# A nanobody against a Crossiella phosphopantetheine-binding protein

Target, the phosphopantetheine-binding protein from Crossiella: MKHSCDPASVRAAFAAALGRDDFLDEESFFRVGGHSLLAVRVMKSISAAVGARLPVKLLFDHPSVVELSQAIENQLSAAGARP

Starting nanobody, numbered sequentially rather than by an antibody scheme: QVQLQESGGGLVQPGGSLRLSCAASGRTDGIIAMSWFRQAPGKEREFVAVAIWSGGRTFYADSVQGRFTVSRDDAKNTVYLQMNSLKPEDTAVYYCAIIILRTEFGVDEYWGQGTQVTVSA

Predicted structure:
């Protein structure tokens, strides 16, 4: 099964949850207005967009668009990488 | 389930300091974050600070950045909020919240009952 995660999709999920889009991709979700409840919503949204269930913990461990998109891509690649 | 007990609130003069504690007990395996929120009279509850369990990262609302510090004691499942340089606008009931990972994809969220902080001359 092929999955991919576009950083733009992660950014869109952040923006939708925060109600704004004037943050840097390197900024922490939690510094730009995010909190625990929004984090759950973001991960549900991204999971739907990529067509795979993603661990909610990923956003807490990788709280910026840059960090999270890379972590998700690694997760999806590991799941589908082996013959 | 999980119980959260906040403590350390009180009356303090502007410029003063307080240290809040939040102790989690019960089925606390799987903690991923403990947070502080506050609610002033007539206002919506707002985020104050969070301690992320893995990696030890902490994050703060802009209004408290540089004045408040969150820390934790993993052995006691306790987080602390050190509040320095307190201002009248910090007056609020402060709530502790915990996010617990129950499955890889599901979390539970628990809240404490709150502790009053009043900053007044």
């Amino acid at each position: 099964m092929k999955h991919s995660c576009d950083p733009a999709s992660v950014r869109a999920a952040f923006a939708a949850a925060l109600g704004r889009d004037d943050f840097l991709d390197e900024e922490s979700f939690f510094r730009v207005g995010g909190h625990s409840l929004l984090a759950v919503r973001v991960m549900k949204s991204i999971s739907a967009a990529v067509g795979a269930r993603l661990p909610v913990k990923l956003l807490f461990d990788h709280p910026s668009v840059v960090e999270l998109s890379q972590a998700i891509e690694n997760q999806l690649s590991a799941a589908g990488a082996r013959p | 389930q999980v119980q959260l007990q906040e403590s350390g609130g009180g009356l303090v003069q502007p410029g003063g300091s307080l240290r809040l504690s939040c102790a989690a007990s019960g089925r606390t395996d799987g903690i991923i974050a403990m947070s502080w929120f506050r609610q002033a009279p007539g206002k919506e509850r707002e985020f104050v600070a969070v301690a992320i369990w893995s990696g030890g990262r902490t994050f703060y609302a802009d209004s408290v950045q540089g004045r408040f510090t969150v820390s934790r004691d993993d052995a006691k499942n306790t987080v602390y909020l050190q509040m320095n340089s307190l201002k009248p606008e910090d007056t609020a009931v402060y709530y502790c919240a915990i996010i617990i990972l129950r499955t890889e994809f599901g979390v539970d969220e628990y809240w404490g009952q709150g502790t009053q902080v009043t900053v007044s001359a």

Every structure and outcome described here was predicted by computer, not measured.

## CDR2 and the surface around the target's Pro63

The first candidate put leucine in place of Phe59, a CDR2 residue that lay against the target's Ser28, Phe30, Arg31 and Pro63. The calculation disfavored it relative to the starting design, which remained the baseline. No reliable binding arrangement emerged, perhaps because leucine could not cover this patch as a flat ring did.

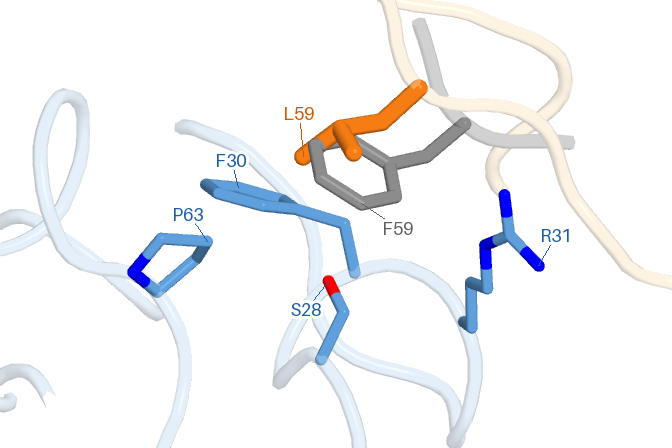
Leucine (orange) in place of Phe59 (gray), with the target's Ser28, Phe30, Arg31 and Pro63 (blue). Here and below, any dashes link polar atoms that lie close in one sampled model; the text goes by what most predictions agree on, which may be fewer bonds.

Next came methionine in place of Phe59, at the same patch. It too was disfavored, and its placement on the target was uncertain. A flexible hydrophobic chain was apparently a poor stand-in for the ring.

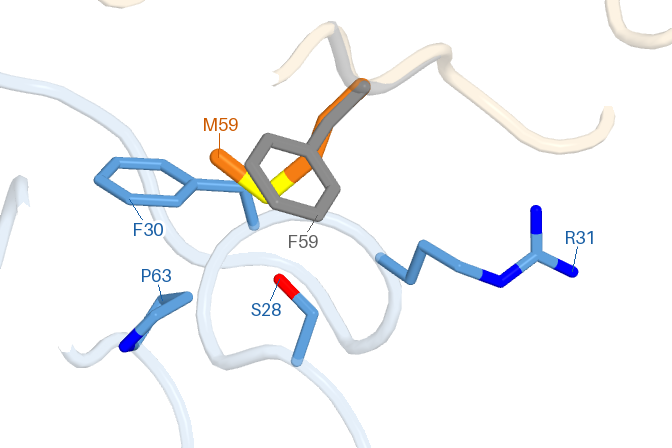
Methionine in place of Phe59, overlaid on the baseline's pose, with the target's Ser28, Phe30, Arg31 and Pro63.

Nearby, the binder's Arg57 rested on the target's Pro63 and formed a salt bridge with Glu67. Lysine in place of Arg57 was neither favored nor disfavored, and was not kept. It hydrogen-bonded instead to the backbone of the target's Asp61, which may have offset the lost contacts.

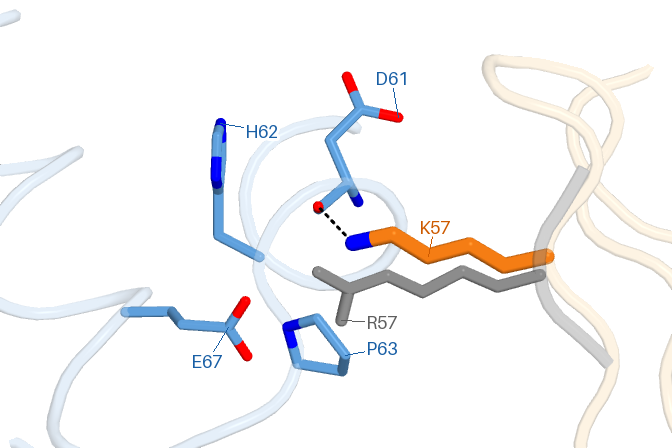
Lysine in place of Arg57, with the target's Asp61, His62, Pro63 and Glu67.

One candidate combined lysine in place of Val50, which only grazed the target's Phe30, with glutamine in place of Phe59 on its patch around Pro63. The calculation disfavored the pair and gave no dependable pose. Polar groups probably suited this partly hydrophobic surface poorly, though neither substitution could be blamed individually.

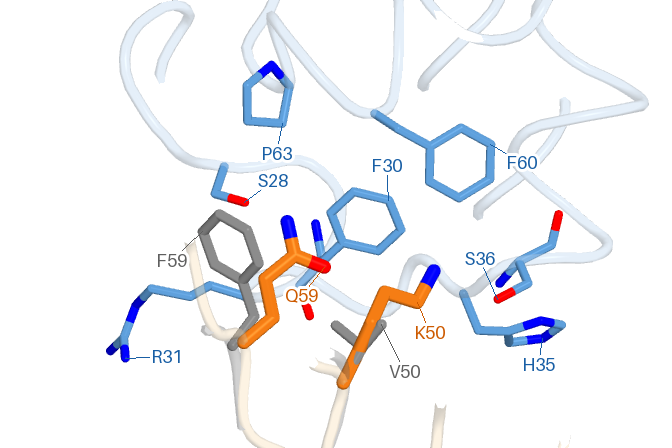
Lysine in place of Val50 and glutamine in place of Phe59, overlaid on the baseline's pose, with target residues including Phe30, Arg31 and Pro63.

## The loops around the target's Lys57 and Asp61

In CDR3, Leu101 just brushed the target's Lys57. Lysine in place of Leu101 left the calculation indifferent, so the baseline stood. The lysine found no lasting partner, while the binder's Ser54 lost its hydrogen bond to the target's Asp61 and its Glu104 left the target's Pro55. These contacts seemed to matter little.

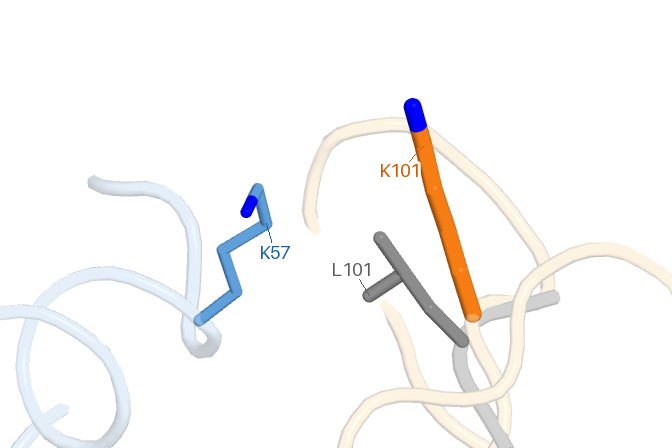
Lysine in place of Leu101, with the target's Lys57.

The next substitution was leucine in place of Ile32, a CDR1 residue nestled against the target's Lys57 and Phe60. This was strongly favored and became the baseline. Leucine touched the same partners, so the contacts alone did not explain the gain. Branching farther from the backbone, it may have fitted better against the ring and the lysine's hydrocarbon stem.

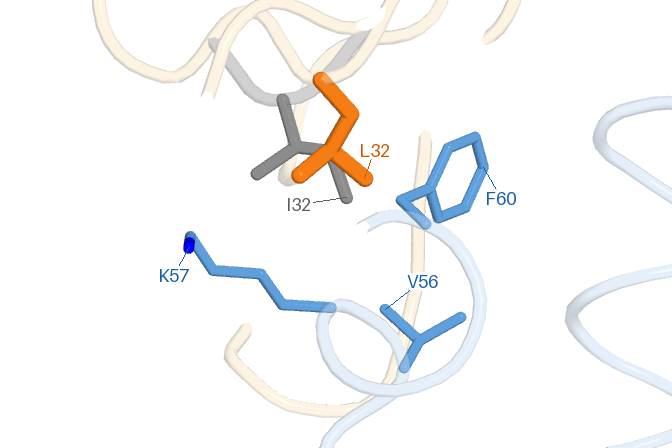
Leucine in place of Ile32, with the target's Val56, Lys57 and Phe60.

Threonine in place of Gly55 was then combined with aspartate in place of Gly106. The CDR2 glycine had no consistent target contact, and the CDR3 glycine barely reached the target's Val56. The calculation favored the pair, and both were carried forward. Thr55 now leaned on the target's Asp61, Asp106 stayed marginal, and the binder's Ser54 lost its hydrogen bond to the target's Lys57. The added contact or stiffer loops might have helped, but the substitutions were never separated.

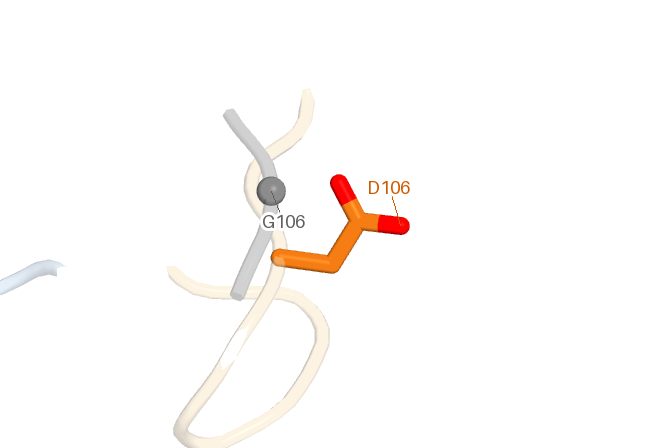
Aspartate in place of Gly106, with no target residue close enough to be drawn.

## CDR3 at the target's Pro55

The binder's Glu104 lay against the target's Pro55 and made a backbone-to-backbone hydrogen bond with Val56. Aspartate in place of Glu104 came out level with the baseline and was set aside. The Pro55 contact disappeared, as did that between the binder's Val107 and the target's Val56. The backbone bond survived, and was perhaps what counted.

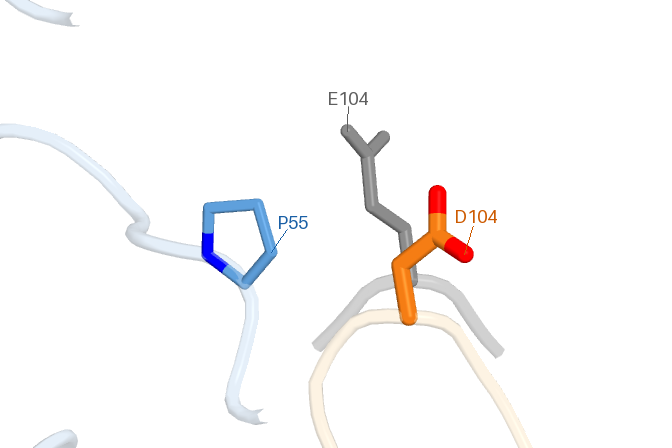
Aspartate in place of Glu104, with the target's Pro55.

## CDR1 and CDR2 along the target's Phe60 and Pro63

Leucine in place of Phe59 was tried again on the current baseline, where the ring touched the target's Ser28 and Pro63. The calculation disfavored it. This time a pose was available, in which leucine met the target's Phe30 but neither of the ring's partners. That supported the idea that the ring's reach and shape mattered.

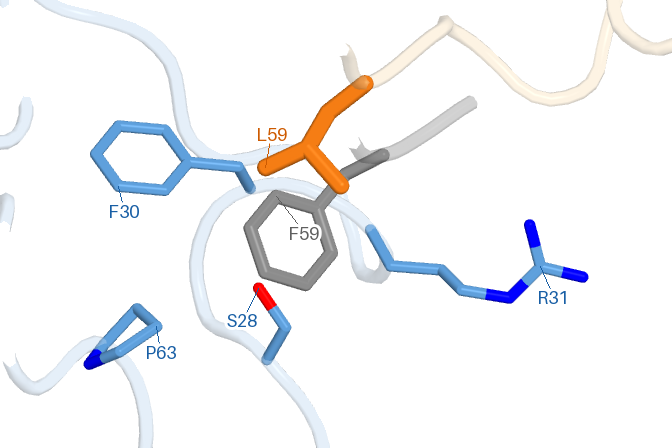
Leucine in place of Phe59, with the target's Ser28, Phe30, Arg31 and Pro63.

Another candidate had glutamate in place of Leu32, which sat against the target's Lys57 and Phe60. It was strongly disfavored. Glutamate kept those neighbors but brought its negative charge close to the target's Asp61. Elsewhere, the binder's Ile52 lost the target's Phe30, and its Leu101 gained the target's Lys57. Repulsion, plus the cost of holding a charge against an aromatic ring, probably outweighed any attraction to the lysine.

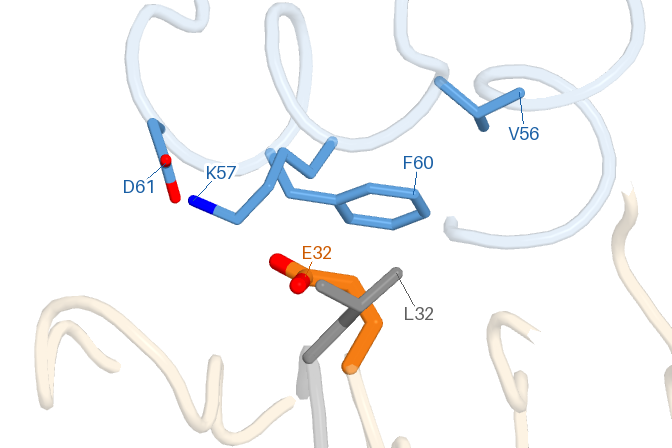
Glutamate in place of Leu32, with the target's Val56, Lys57, Phe60 and Asp61.

Proline in place of Arg57 altered the residue that formed the salt bridge to the target's Glu67. The calculation disfavored this candidate, and the proline made no steady contact. Since lysine had been tolerated without that bridge, the likely cost was having no polar contact at all, or proline's constraint on the backbone.

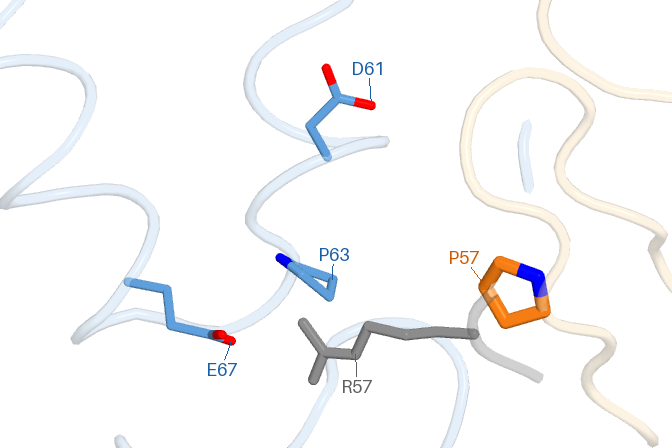
Proline in place of Arg57, with the target's Asp61, Pro63 and Glu67.

## CDR3 from the target's Ser36 to Pro55

The binder's Ile99 touched the target's Ser36 and Phe60. With tyrosine in place of Ile99, the calculation showed no preference, and isoleucine stayed. Tyrosine met the same residues, suggesting that extra bulk could be accommodated but added nothing.

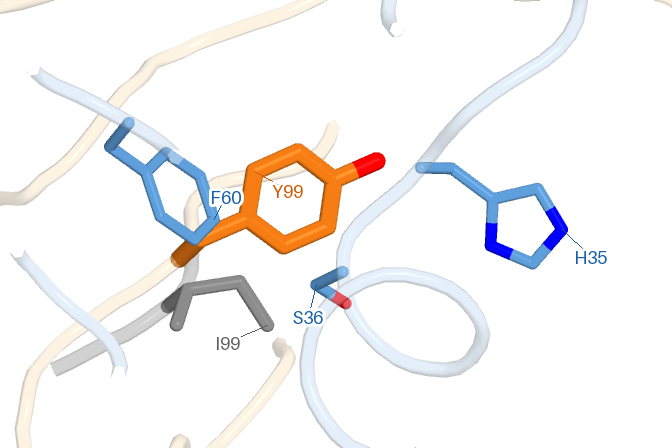
Tyrosine in place of Ile99, with the target's His35, Ser36 and Phe60.

Threonine in place of Ile99 followed, against the same Ser36 and Phe60. It was favored and joined the baseline. Threonine preserved both contacts and added a hydrogen bond to Ser36, while the binder's Gln65 gained one to the target's Arg31. Threonine branches as isoleucine does, but carries a hydroxyl near the backbone, apparently better placed for the serine than tyrosine's distant one.

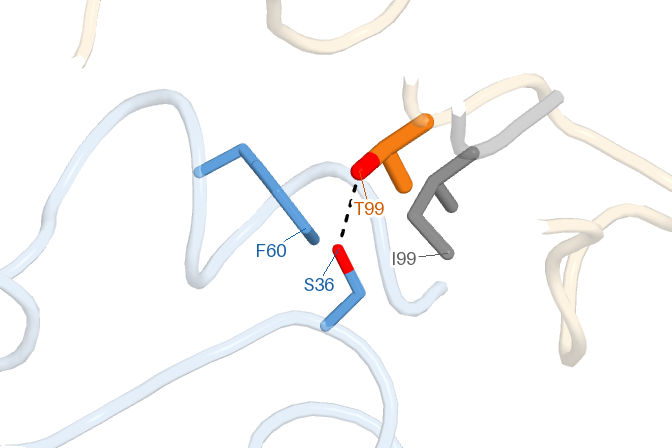
Threonine in place of Ile99, with the target's Ser36 and Phe60.

Valine in place of Glu104 returned to the residue touching the target's Pro55 and bonded to the Val56 backbone. It was neither favored nor disfavored, and was not adopted. Both interactions persisted, so the negative charge seemed dispensable.

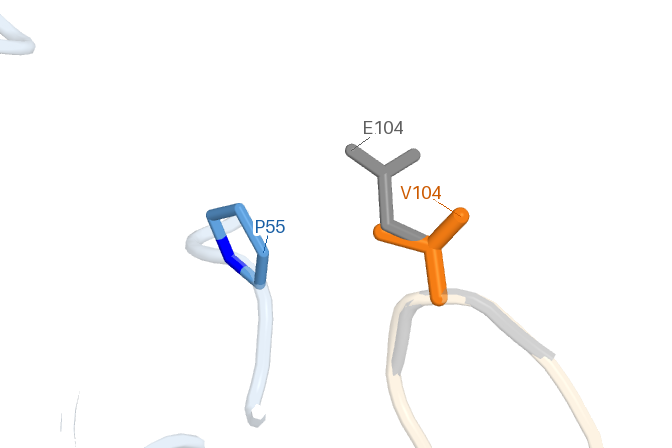
Valine in place of Glu104, with the target's Pro55.

Aspartate in place of Glu104, beside those same partners, was also tried on this baseline. The calculation was again indifferent, and glutamate remained. Aspartate kept only the backbone bond. The binder's Phe47 and Val107 gained the target's Arg31 and Ser36, respectively, while its Arg57 and Phe59 lost the target's Pro63 and Phe30. Every variant at position 104 had retained the backbone bond, which plausibly explained the tolerance.

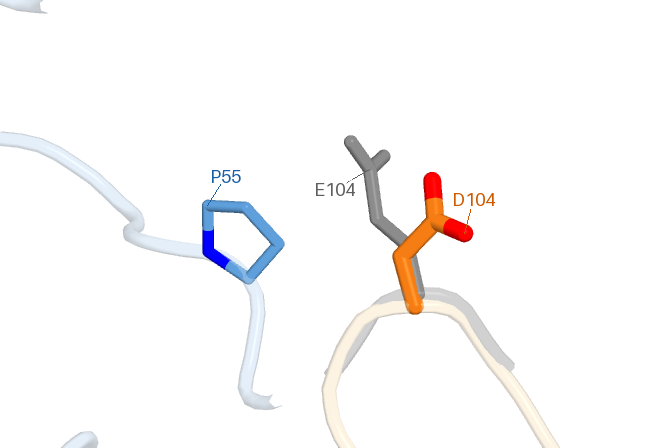
Aspartate in place of Glu104, with the target's Pro55.

## The target's Phe30 and Phe60

Leucine in place of Ile52 came together with glycine in place of Ser54. In the baseline's CDR2, the isoleucine contacted the target's Phe30 and Phe60, and the serine hydrogen-bonded to the target's Asp61. The calculation favored the combination, which became the baseline. Leu52 kept both rings and also reached the target's Pro63. Gly54 only skimmed Asp61, and the binder's Phe59 lost Phe30. Wider hydrophobic coverage or a more pliable loop may have compensated for the hydrogen bond, but neither substitution was tested alone.

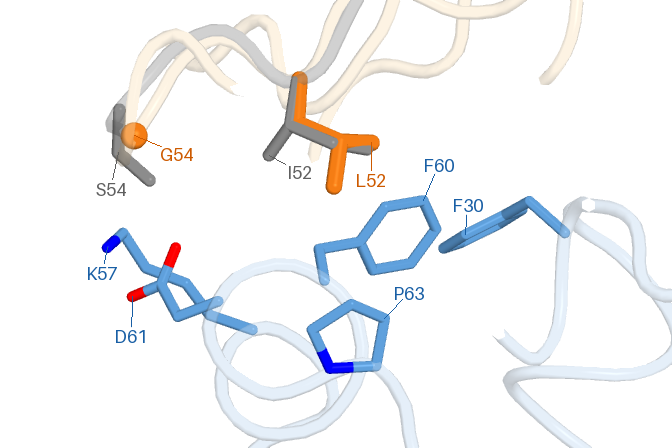
Leucine in place of Ile52 and glycine in place of Ser54, with the target's Phe30, Lys57, Phe60, Asp61 and Pro63.

Isoleucine in place of Leu52 was then paired with isoleucine in place of Thr99. The leucine had spanned the target's Phe30, Phe60 and Pro63, while the threonine touched Phe60 and hydrogen-bonded to Ser36. This double reversion was disfavored. The Ser36 hydrogen bond vanished, and both Ile52 and the binder's Arg57 were out of contact with Pro63. The result fitted threonine's earlier advantage without establishing leucine's separate contribution.

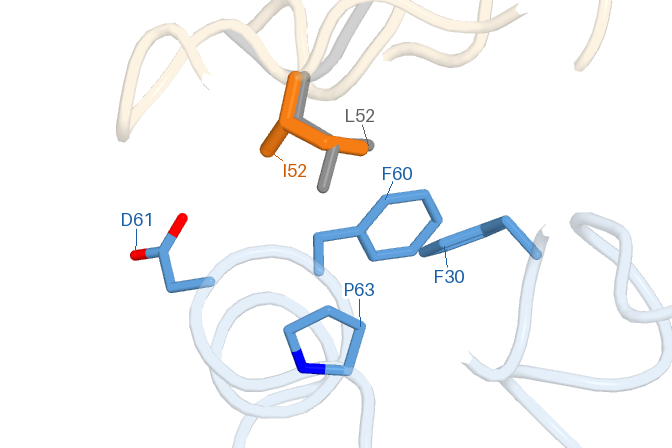
Isoleucine in place of Leu52, with the target's Phe30, Phe60, Asp61 and Pro63.

## What this target wants from a binder

The best design carried Leu32, Leu52, Gly54, Thr55, Thr99 and Asp106. The calculation strongly favored it over the start and modelled its interface with confidence.

Its sequence: QVQLQESGGGLVQPGGSLRLSCAASGRTDGILAMSWFRQAPGKEREFVAVALWGTGRTFYADSVQGRFTVSRDDAKNTVYLQMNSLKPEDTAVYYCAITILRTEFDVDEYWGQGTQVTVSA

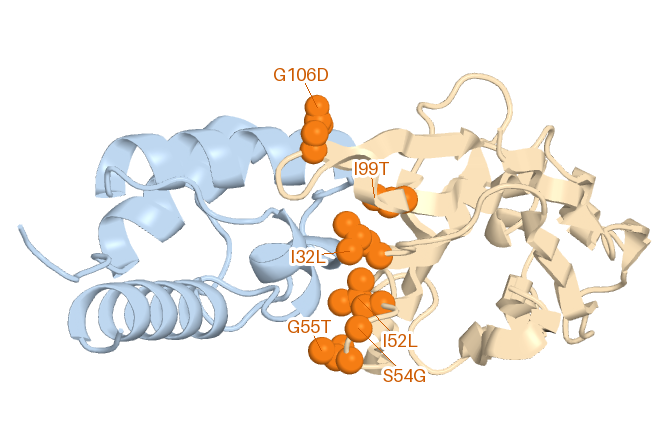
The final complex, with the target pale blue, the binder pale orange and side chains that differ from the start as orange spheres.

The predictions favored hydrophobic cover for the target's Phe30, Phe60 and Pro63. Leucine at binder position 32, against the target's Lys57 and Phe60, gave the largest single gain. Phenylalanine was preferred at 59, over the target's Ser28, Arg31 and Pro63. Leu52 lay between these sites, though it was favored only alongside Gly54, just as Thr55 and Asp106 were favored only together.

Among polar positions, the predictions favored threonine at 99 for the target's Ser36, and arginine or lysine at 57. Position 104 accepted several side chains while its backbone bonded to the target's Val56. Other modelled contacts were never varied, including the binder's Phe105 against the target's Arg53, Leu54 and Pro55, and the framework Asp62's salt bridge with the target's Arg31.

The predictions argued against leucine or methionine at 59, the Lys50 and Gln59 pairing, proline at 57 and, most strongly, glutamate at 32 beside the target's Asp61.